# Mutating a nanobody against a Bordetella DUF4087 protein

The target is a DUF4087 domain-containing protein from Bordetella: MKKIAFVLLAASSLIGAPSFAQDRESRCGWIENDMPSGMTLTDKDGNWTIATMTYAADGFDEHMPEVNAQEACGCLDVEVDKASKRVTRLFGGKVIQKKVCASDPSLR

The starting binder is a nanobody: EVQLVESGGGLVQAGGSLRLFCAASGFTISDYAIAWLRQAPGKRREWVALITLEDKTRYADSVKDRFTISRDNAKNTVSLQMNSLKPEDTAIYFCARDLDDGGILWGQGTQVTVSS

Computed backbone of the complex, before any changes:
Amino acid sequence: MKKIAFVLLAASSLIGAPSFAQDRESRCGWIENDMPSGMTLTDKDGNWTIATMTYAADGFDEHMPEVNAQEACGCLDVEVDKASKRVTRLFGGKVIQKKVCASDPSLR
Amino acid sequence: EVQLVESGGGLVQAGGSLRLFCAASGFTISDYAIAWLRQAPGKRREWVALITLEDKTRYADSVKDRFTISRDNAKNTVSLQMNSLKPEDTAIYFCARDLDDGGILWGQGTQVTVSS
Repeated sequence: MKKIAFVLLAASSLIGAPSFAQDRESRCGWIENDMPSGMTLTDKDGNWTIATMTYAADGFDEHMPEVNAQEACGCLDVEVDKASKRVTRLFGGKVIQKKVCASDPSLR
Repeated sequence: EVQLVESGGGLVQAGGSLRLFCAASGFTISDYAIAWLRQAPGKRREWVALITLEDKTRYADSVKDRFTISRDNAKNTVSLQMNSLKPEDTAIYFCARDLDDGGILWGQGTQVTVSS
């Protein structure tokens, strides 16, 4: 009356890494405020649109640090869309010393 | 020909108020987002305020809670109410609209001078 349970696990499920858990990232570089044409972040990967007359990253009004100059150096906590080169969500950030960006050869 | 024309500038003492007007001709102003910008002598033009097609408003931090942008579709205008004015608000004020090709339509500007 004892059944030998042979557990065959035949699940060949491919578990892909959940990409949604890694969308938020810190990006640092030059922040330029040239509204209404645009506000942008230029980092090592390129130029990212933060806002224009007709677009703004989600959370821009709540989380964008004050940029008192037309050009600043900063780190922003963001989600981006690489196809459109836009910041899609903004979680926070800080303006930092310009020398940090000026001394970074990847920002030339 | 499409045009934006600013008016309402002048000389005012610090702590005072002014209302600027942006009049559209050749197009319906409610079809476009409208921005106010300003340029102080020797400085680059800076953004001040925006009103969207949906009448959402956004302001530069330096003017938030002091300036109010609003739309009057019946008069085909956008206005900028400026309260608690400071000497650093001294500038030429411009209104702007987007163009279909990605360019910007500018008005000629109106001078605001705030004396201390």

Residues are numbered sequentially along each chain, without an antibody numbering scheme. The binding labels here rest on assessments of predicted structures, so neither structures nor outcomes are measured.

The target site includes a loop bearing Met35 and Pro36, a loop running from Thr52 to Asp58, and helical Phe60 and Asp61. Initially, the binder's framework residues Leu37 and Trp106 lie against target Pro36, its Trp47 meets target Met35, and its Arg44 forms a salt bridge with target Asp34.

Every mutation is made in the binder. Each variant is built on and compared with the template, the best design so far.

## Arg97 to Lys

With Arg97 to Lys in CDR3, predicted affinity decreases. The arginine only grazes target Met53, yet the variant cannot be placed reliably despite keeping the charge. That faint contact does not explain the result.

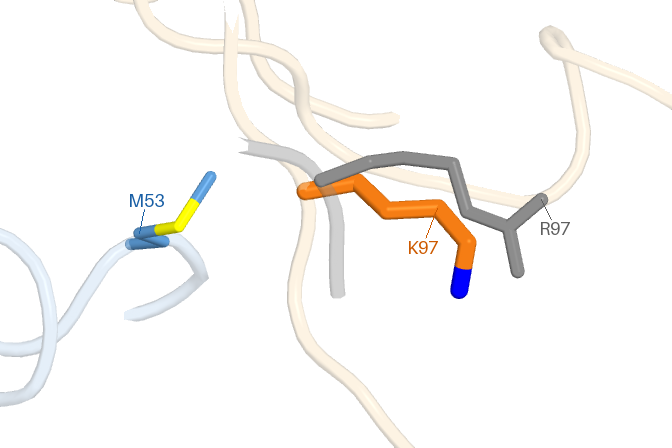
Arg97 to Lys beside target Met53, with the old side chain gray, the new one orange and the target blue. Each close-up shows one of several predicted models, with close polar atoms joined by dashes; the text follows the consensus of the predictions, so the two can differ.

## Ala33 to Glu

For Ala33 to Glu in CDR1, modelled binding deteriorates. Alanine just brushes target Met53, while glutamate leaves the binding mode uncertain. A long, charged side chain may fit poorly beside this hydrophobic residue.

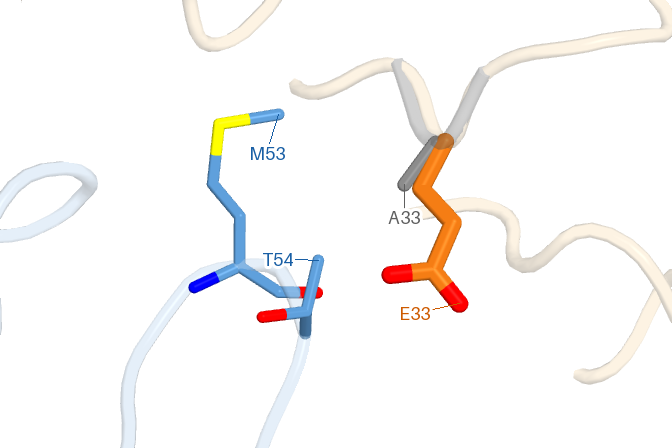
Ala33 to Glu, overlaid on the template's pose, near target Met53 and Thr54.

## Ala33 to Lys, Ala35 to Ile, Leu50 to Ile

Together, these mutations are a probable impairment in the prediction. Both CDR1 alanines skim target Met53, and CDR2's Leu50 rests against it. No dependable complex emerges. Crowding around the methionine is plausible, but no single mutation can be blamed.

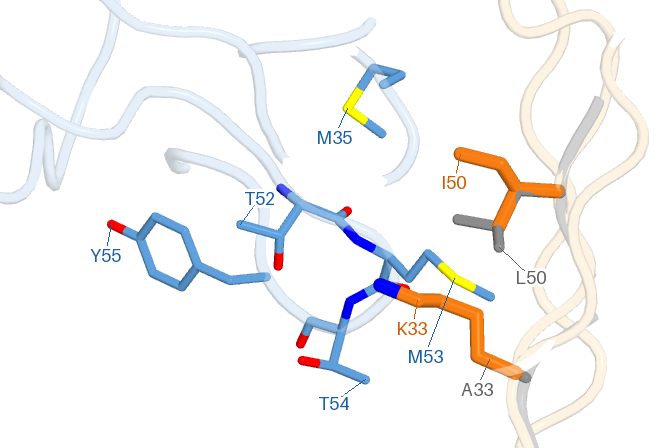
Ala33 to Lys and Leu50 to Ile, overlaid on the template's pose, around target Met35, Met53 and Thr54.

## Ala33 to Ser, Leu50 to Met, Arg58 to Lys

This variant is modelled as a seemingly weaker binder. Positions 33 and 50 adjoin target Met53, while Arg58 in CDR2 contacts target Phe60 and forms a salt bridge with target Asp61. Each substitution is fairly conservative, yet together they leave the pose unresolved.

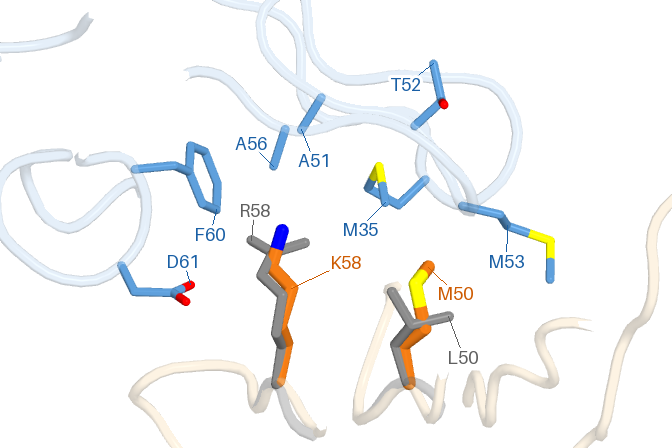
Arg58 to Lys and Leu50 to Met, overlaid on the template's pose, near target Met53, Phe60 and Asp61.

## Arg58 to Trp, Asp98 to Tyr, Ile104 to Leu

The computed binding call for this trio is a loss. In CDR3, Asp98 lightly touches target Met53 and Thr54, and Ile104 leans on target Pro36. The variant gives up Arg58's charge, introduces aromatic bulk and has no trustworthy placement. These effects cannot be separated.

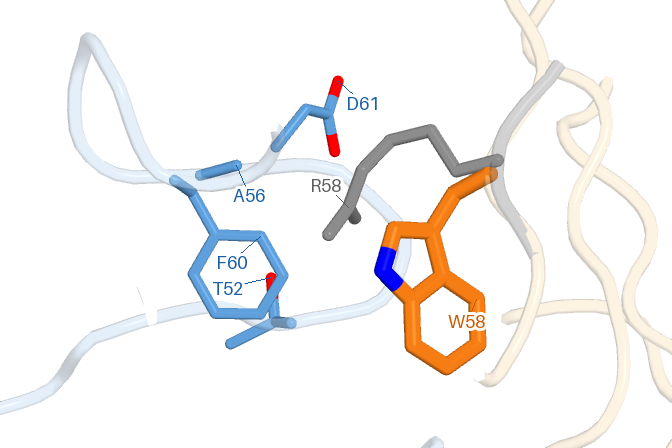
Arg58 to Trp, overlaid on the template's pose, near target Ala56, Phe60 and Asp61.

## Ile34 to Thr, Arg58 to Gly, Ala96 to Arg

With these mutations, predicted affinity falls. Ile34 in CDR1 and Ala96 in CDR3 sit at the fringe of target Met53, with Ala96 also near target Pro36. The pose becomes doubtful, possibly through added bulk at 96, polarity at 34 or the missing side chain at 58.

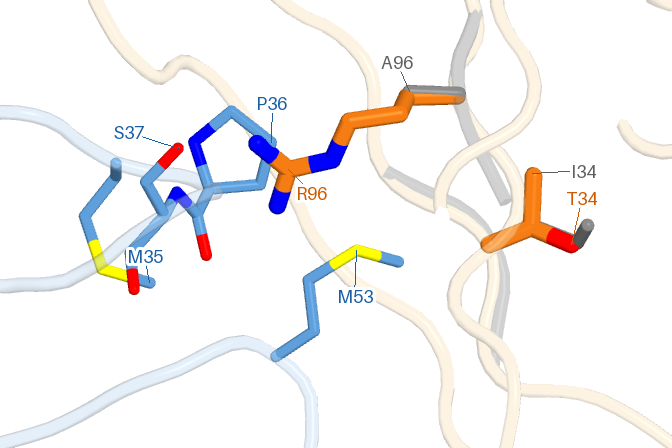
Ala96 to Arg and Ile34 to Thr, overlaid on the template's pose, near target Pro36 and Met53.

## Arg97 to Trp

For Arg97 to Trp, modelled binding worsens. An aromatic ring could in principle improve on arginine's glancing contact with target Met53, but no convincing complex results. Since lysine also falls short, charge alone seems not to be the issue.

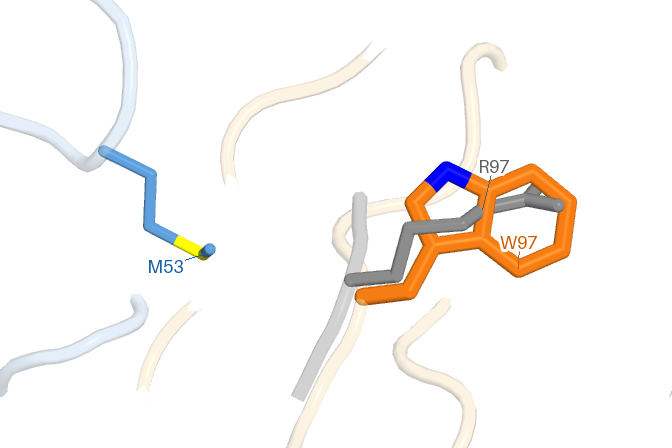
Arg97 to Trp beside target Met53.

## Leu50 to Ile, Arg58 to Ile, Asp98 to Asn

This combination is a probable improvement in the prediction and becomes the template. Ile50 still rests on target Met53, and Asn98 remains in light contact with target Met53 and Thr54. Ile58 gives up the salt bridge but stays against target Phe60 and Asp61 and adds target Ala56.

Elsewhere, binder Ala33 gains contact with target Thr54, binder Trp47 reaches target Phe60, and binder Lys56 hydrogen-bonds to the backbone of target Ala56. Binder Ile104 loses its packing against target Pro36. Nonpolar packing may outweigh the lost charge pair, although the credit belongs to the whole set.

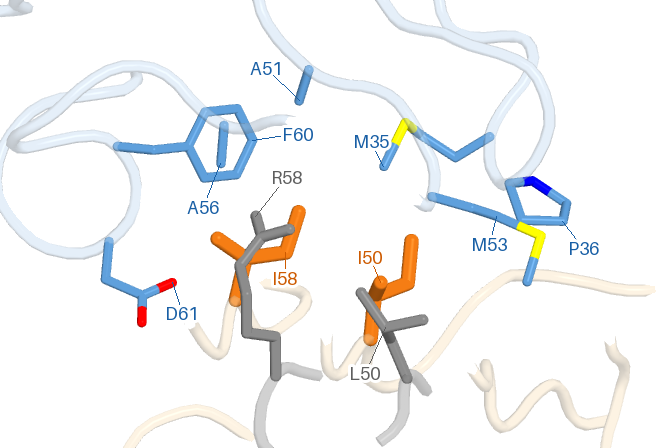
Arg58 to Ile and Leu50 to Ile among target Met53, Ala56, Phe60 and Asp61.

## Ile58 to Val

The Ile58 to Val variant is modelled as an apparently weaker binder, with no well-defined pose. Valine is one carbon shorter, which suggests that isoleucine's reach matters against target Ala56, Phe60 and Asp61.

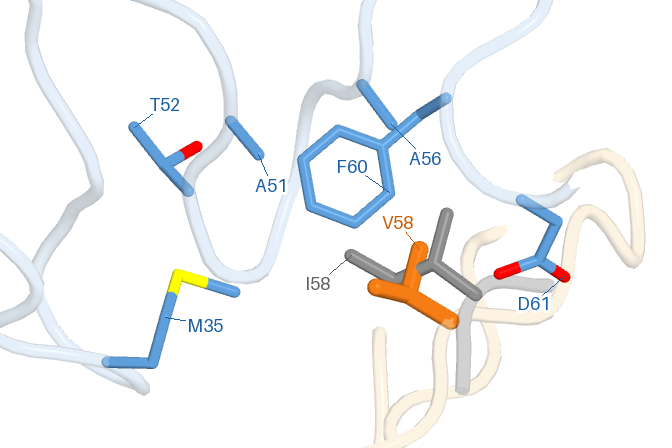
Ile58 to Val near target Ala56, Phe60 and Asp61.

## Ala33 to Arg

The computed call for Ala33 to Arg is a large loss. Alanine now sits snugly against target Met53 and Thr54, and arginine yields no reliable arrangement. As glutamate also fares poorly, size is a likelier problem than the sign of the charge.

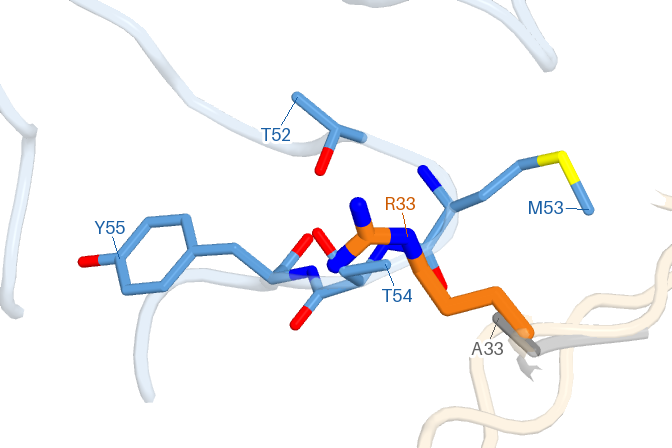
Ala33 to Arg, overlaid on the template's pose, near target Met53, Thr54 and Tyr55.

## Ile104 to Trp

With Ile104 to Trp, predicted affinity drops sharply. Isoleucine only skims target Pro36 and Met53 in this template. Tryptophan leaves the pose in doubt, perhaps because its rigid rings cannot fit there.

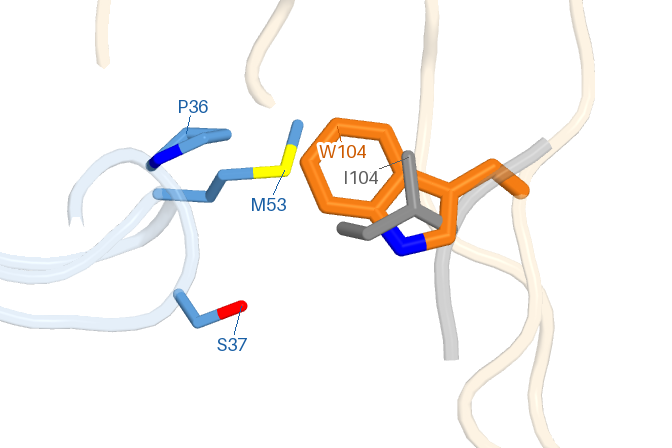
Ile104 to Trp near target Pro36, Ser37 and Met53.

## Ala33 to Val

For Ala33 to Val, modelled binding deteriorates greatly, and the complex is uncertain. Even modest, uncharged bulk seems too much against target Met53 and Thr54.

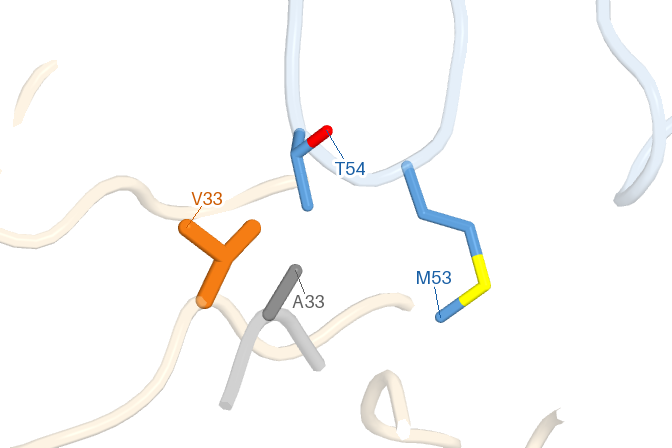
Ala33 to Val beside target Met53 and Thr54.

## Ile50 to Pro, Ile58 to Leu, Asn98 to Gly

This set is a probable severe impairment in the prediction, with no credible placement. It alters contacts with target Met53, Thr54 and the Phe60 patch at once. Proline may distort the binder's backbone, but leucine's different branching or glycine's flexibility could also contribute.

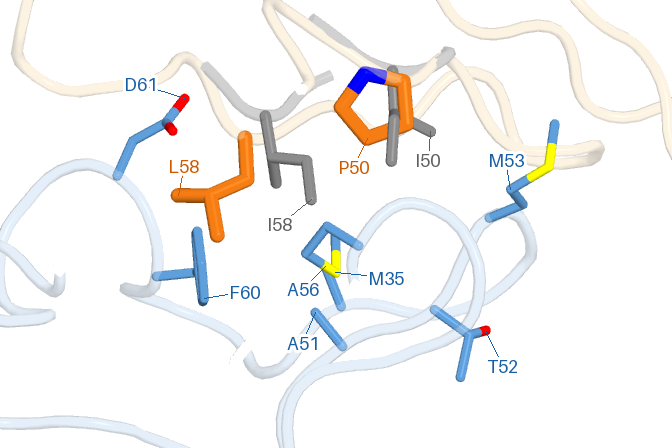
Ile58 to Leu and Ile50 to Pro, overlaid on the template's pose, near target Met53, Ala56 and Phe60.

## Asn98 to Phe

The Asn98 to Phe variant is modelled as a seemingly much weaker binder. Asparagine merely brushes target Met53 and Thr54, and phenylalanine produces no settled pose. The ring may be too bulky for this spot.

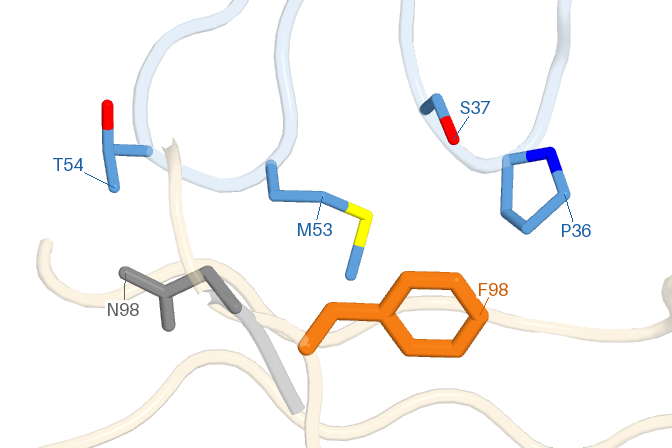
Asn98 to Phe near target Pro36, Met53 and Thr54.

## Arg97 to Glu

The computed call for Arg97 to Glu is a loss, and the complex is poorly defined. With so little contact to target Met53, arginine may instead support the shape of CDR3 in a way lysine, tryptophan and glutamate cannot.

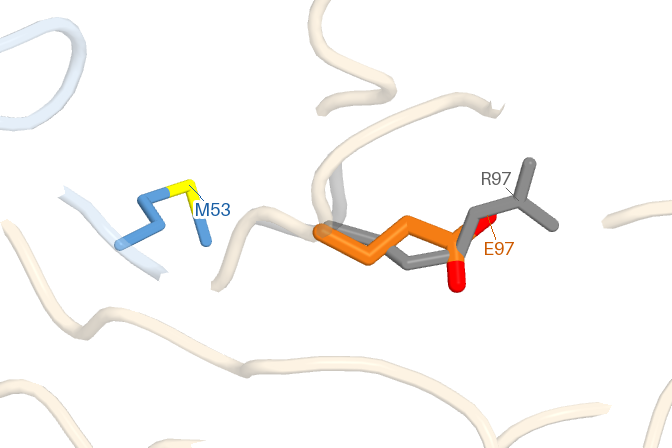
Arg97 to Glu beside target Met53.

## Ala33 to Ile

With Ala33 to Ile, predicted affinity decreases steeply. Alanine's close fit to target Met53 and Thr54 gives way to an unreliable pose. As with valine, hydrophobicity apparently cannot make up for size.

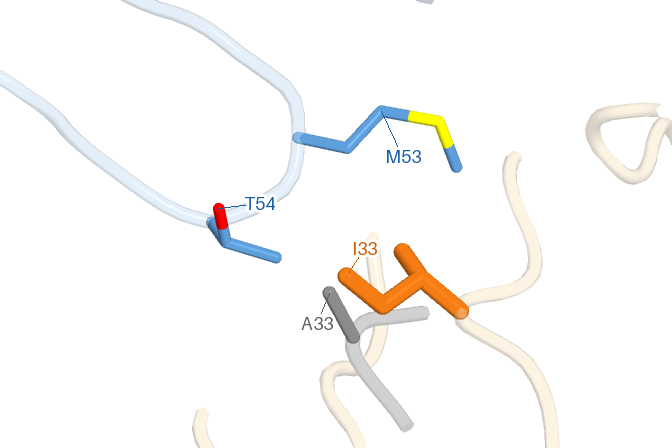
Ala33 to Ile beside target Met53 and Thr54.

## Ala96 to Gly

For Ala96 to Gly, modelled binding improves greatly, and the mutation is kept. Both residues only graze target Met53, so the changes lie elsewhere. Binder Ala35 and Ile104 gain packing against target Pro36, and binder Asn98 against target Thr54, while binder Asp61 loses a hydrogen bond to the backbone of target Glu66. Removing the methyl group may let CDR3 settle closer.

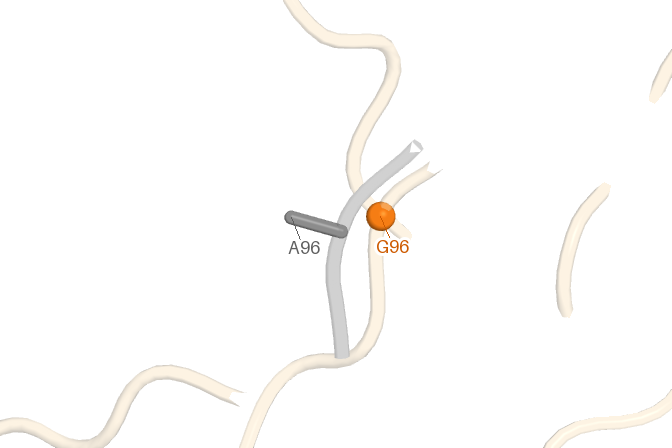
Ala96 to Gly, with no target residue close enough to be drawn.

## Ala33 to Gly

Ala33 to Gly is a probable large improvement in the prediction and enters the template. Its own contact with target Met53 and Thr54 becomes lighter. However, in CDR2, Thr52 gains packing against target Tyr55, and Leu53 against target Thr54. Glycine probably makes room for the target loop, consistent with the poorer results for larger residues.

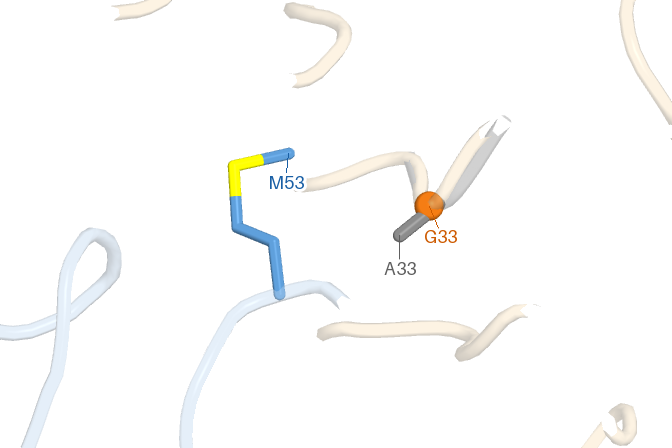
Ala33 to Gly beside target Met53, with the previous binder overlaid on the new pose.

## Thr52 to Ser, Leu99 to Ile, Ile104 to Phe

This variant is modelled as an apparently far weaker binder. Ser52 keeps contact with target Thr54 but loses target Tyr55. Position 99 in CDR3 makes no consistent contact either way. Phe104 extends from target Met53 to Pro36 and Ser37, while binder Trp47 loses target Pro36 and binder Leu53 loses target Thr54. The ring may gain contacts at its neighbours' expense, though no mutation is isolated.

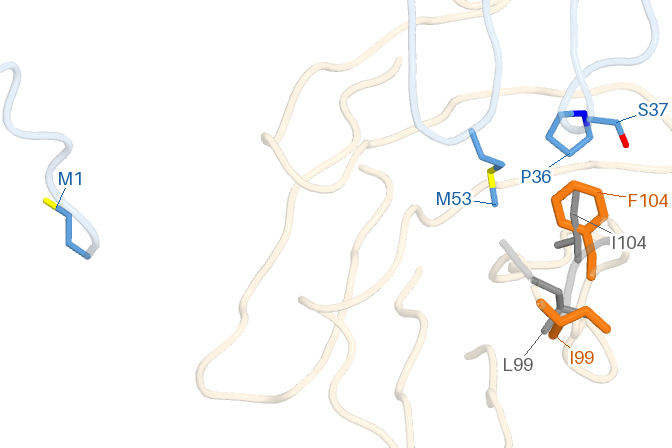
Ile104 to Phe and Leu99 to Ile, with target Pro36, Ser37 and Met53.

## The resulting design

The best design carries Ala33 to Gly, Leu50 to Ile, Arg58 to Ile, Ala96 to Gly and Asp98 to Asn. It has a confidently modelled interface and is predicted to bind far better than the start.

Its sequence is: EVQLVESGGGLVQAGGSLRLFCAASGFTISDYGIAWLRQAPGKRREWVAIITLEDKTIYADSVKDRFTISRDNAKNTVSLQMNSLKPEDTAIYFCGRNLDDGGILWGQGTQVTVSS

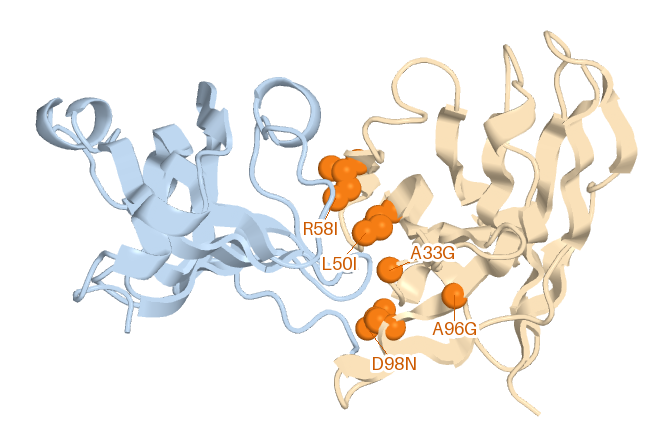
The whole final complex, with the target pale blue, the binder pale orange and side chains that differ from the start as orange spheres.

## What this target wants

The predictions favor a close, largely nonpolar fit around target Pro36 and Met53. Binder Ala35 and Ile50 touch both, Leu37, Trp47 and Trp106 surround the proline, and Ile104 meets the methionine. Target Thr54 is met by binder Thr52, Leu53 and a small, polar Asn98, with Thr52 also reaching target Tyr55.

Near target Phe60, the models prefer isoleucine to valine at binder position 58, and the original salt bridge there appears dispensable. Polar support comes from binder Lys56 pairing with target Asp58, and from binder Tyr59 and Lys64 hydrogen-bonding to target Asp61.

Above all, the predictions favor glycine at binder positions 33 and 96, apparently to leave room for neighbouring contacts. They argue against bulk at 33, aromatic rings at 98 or 104, and replacing Arg97.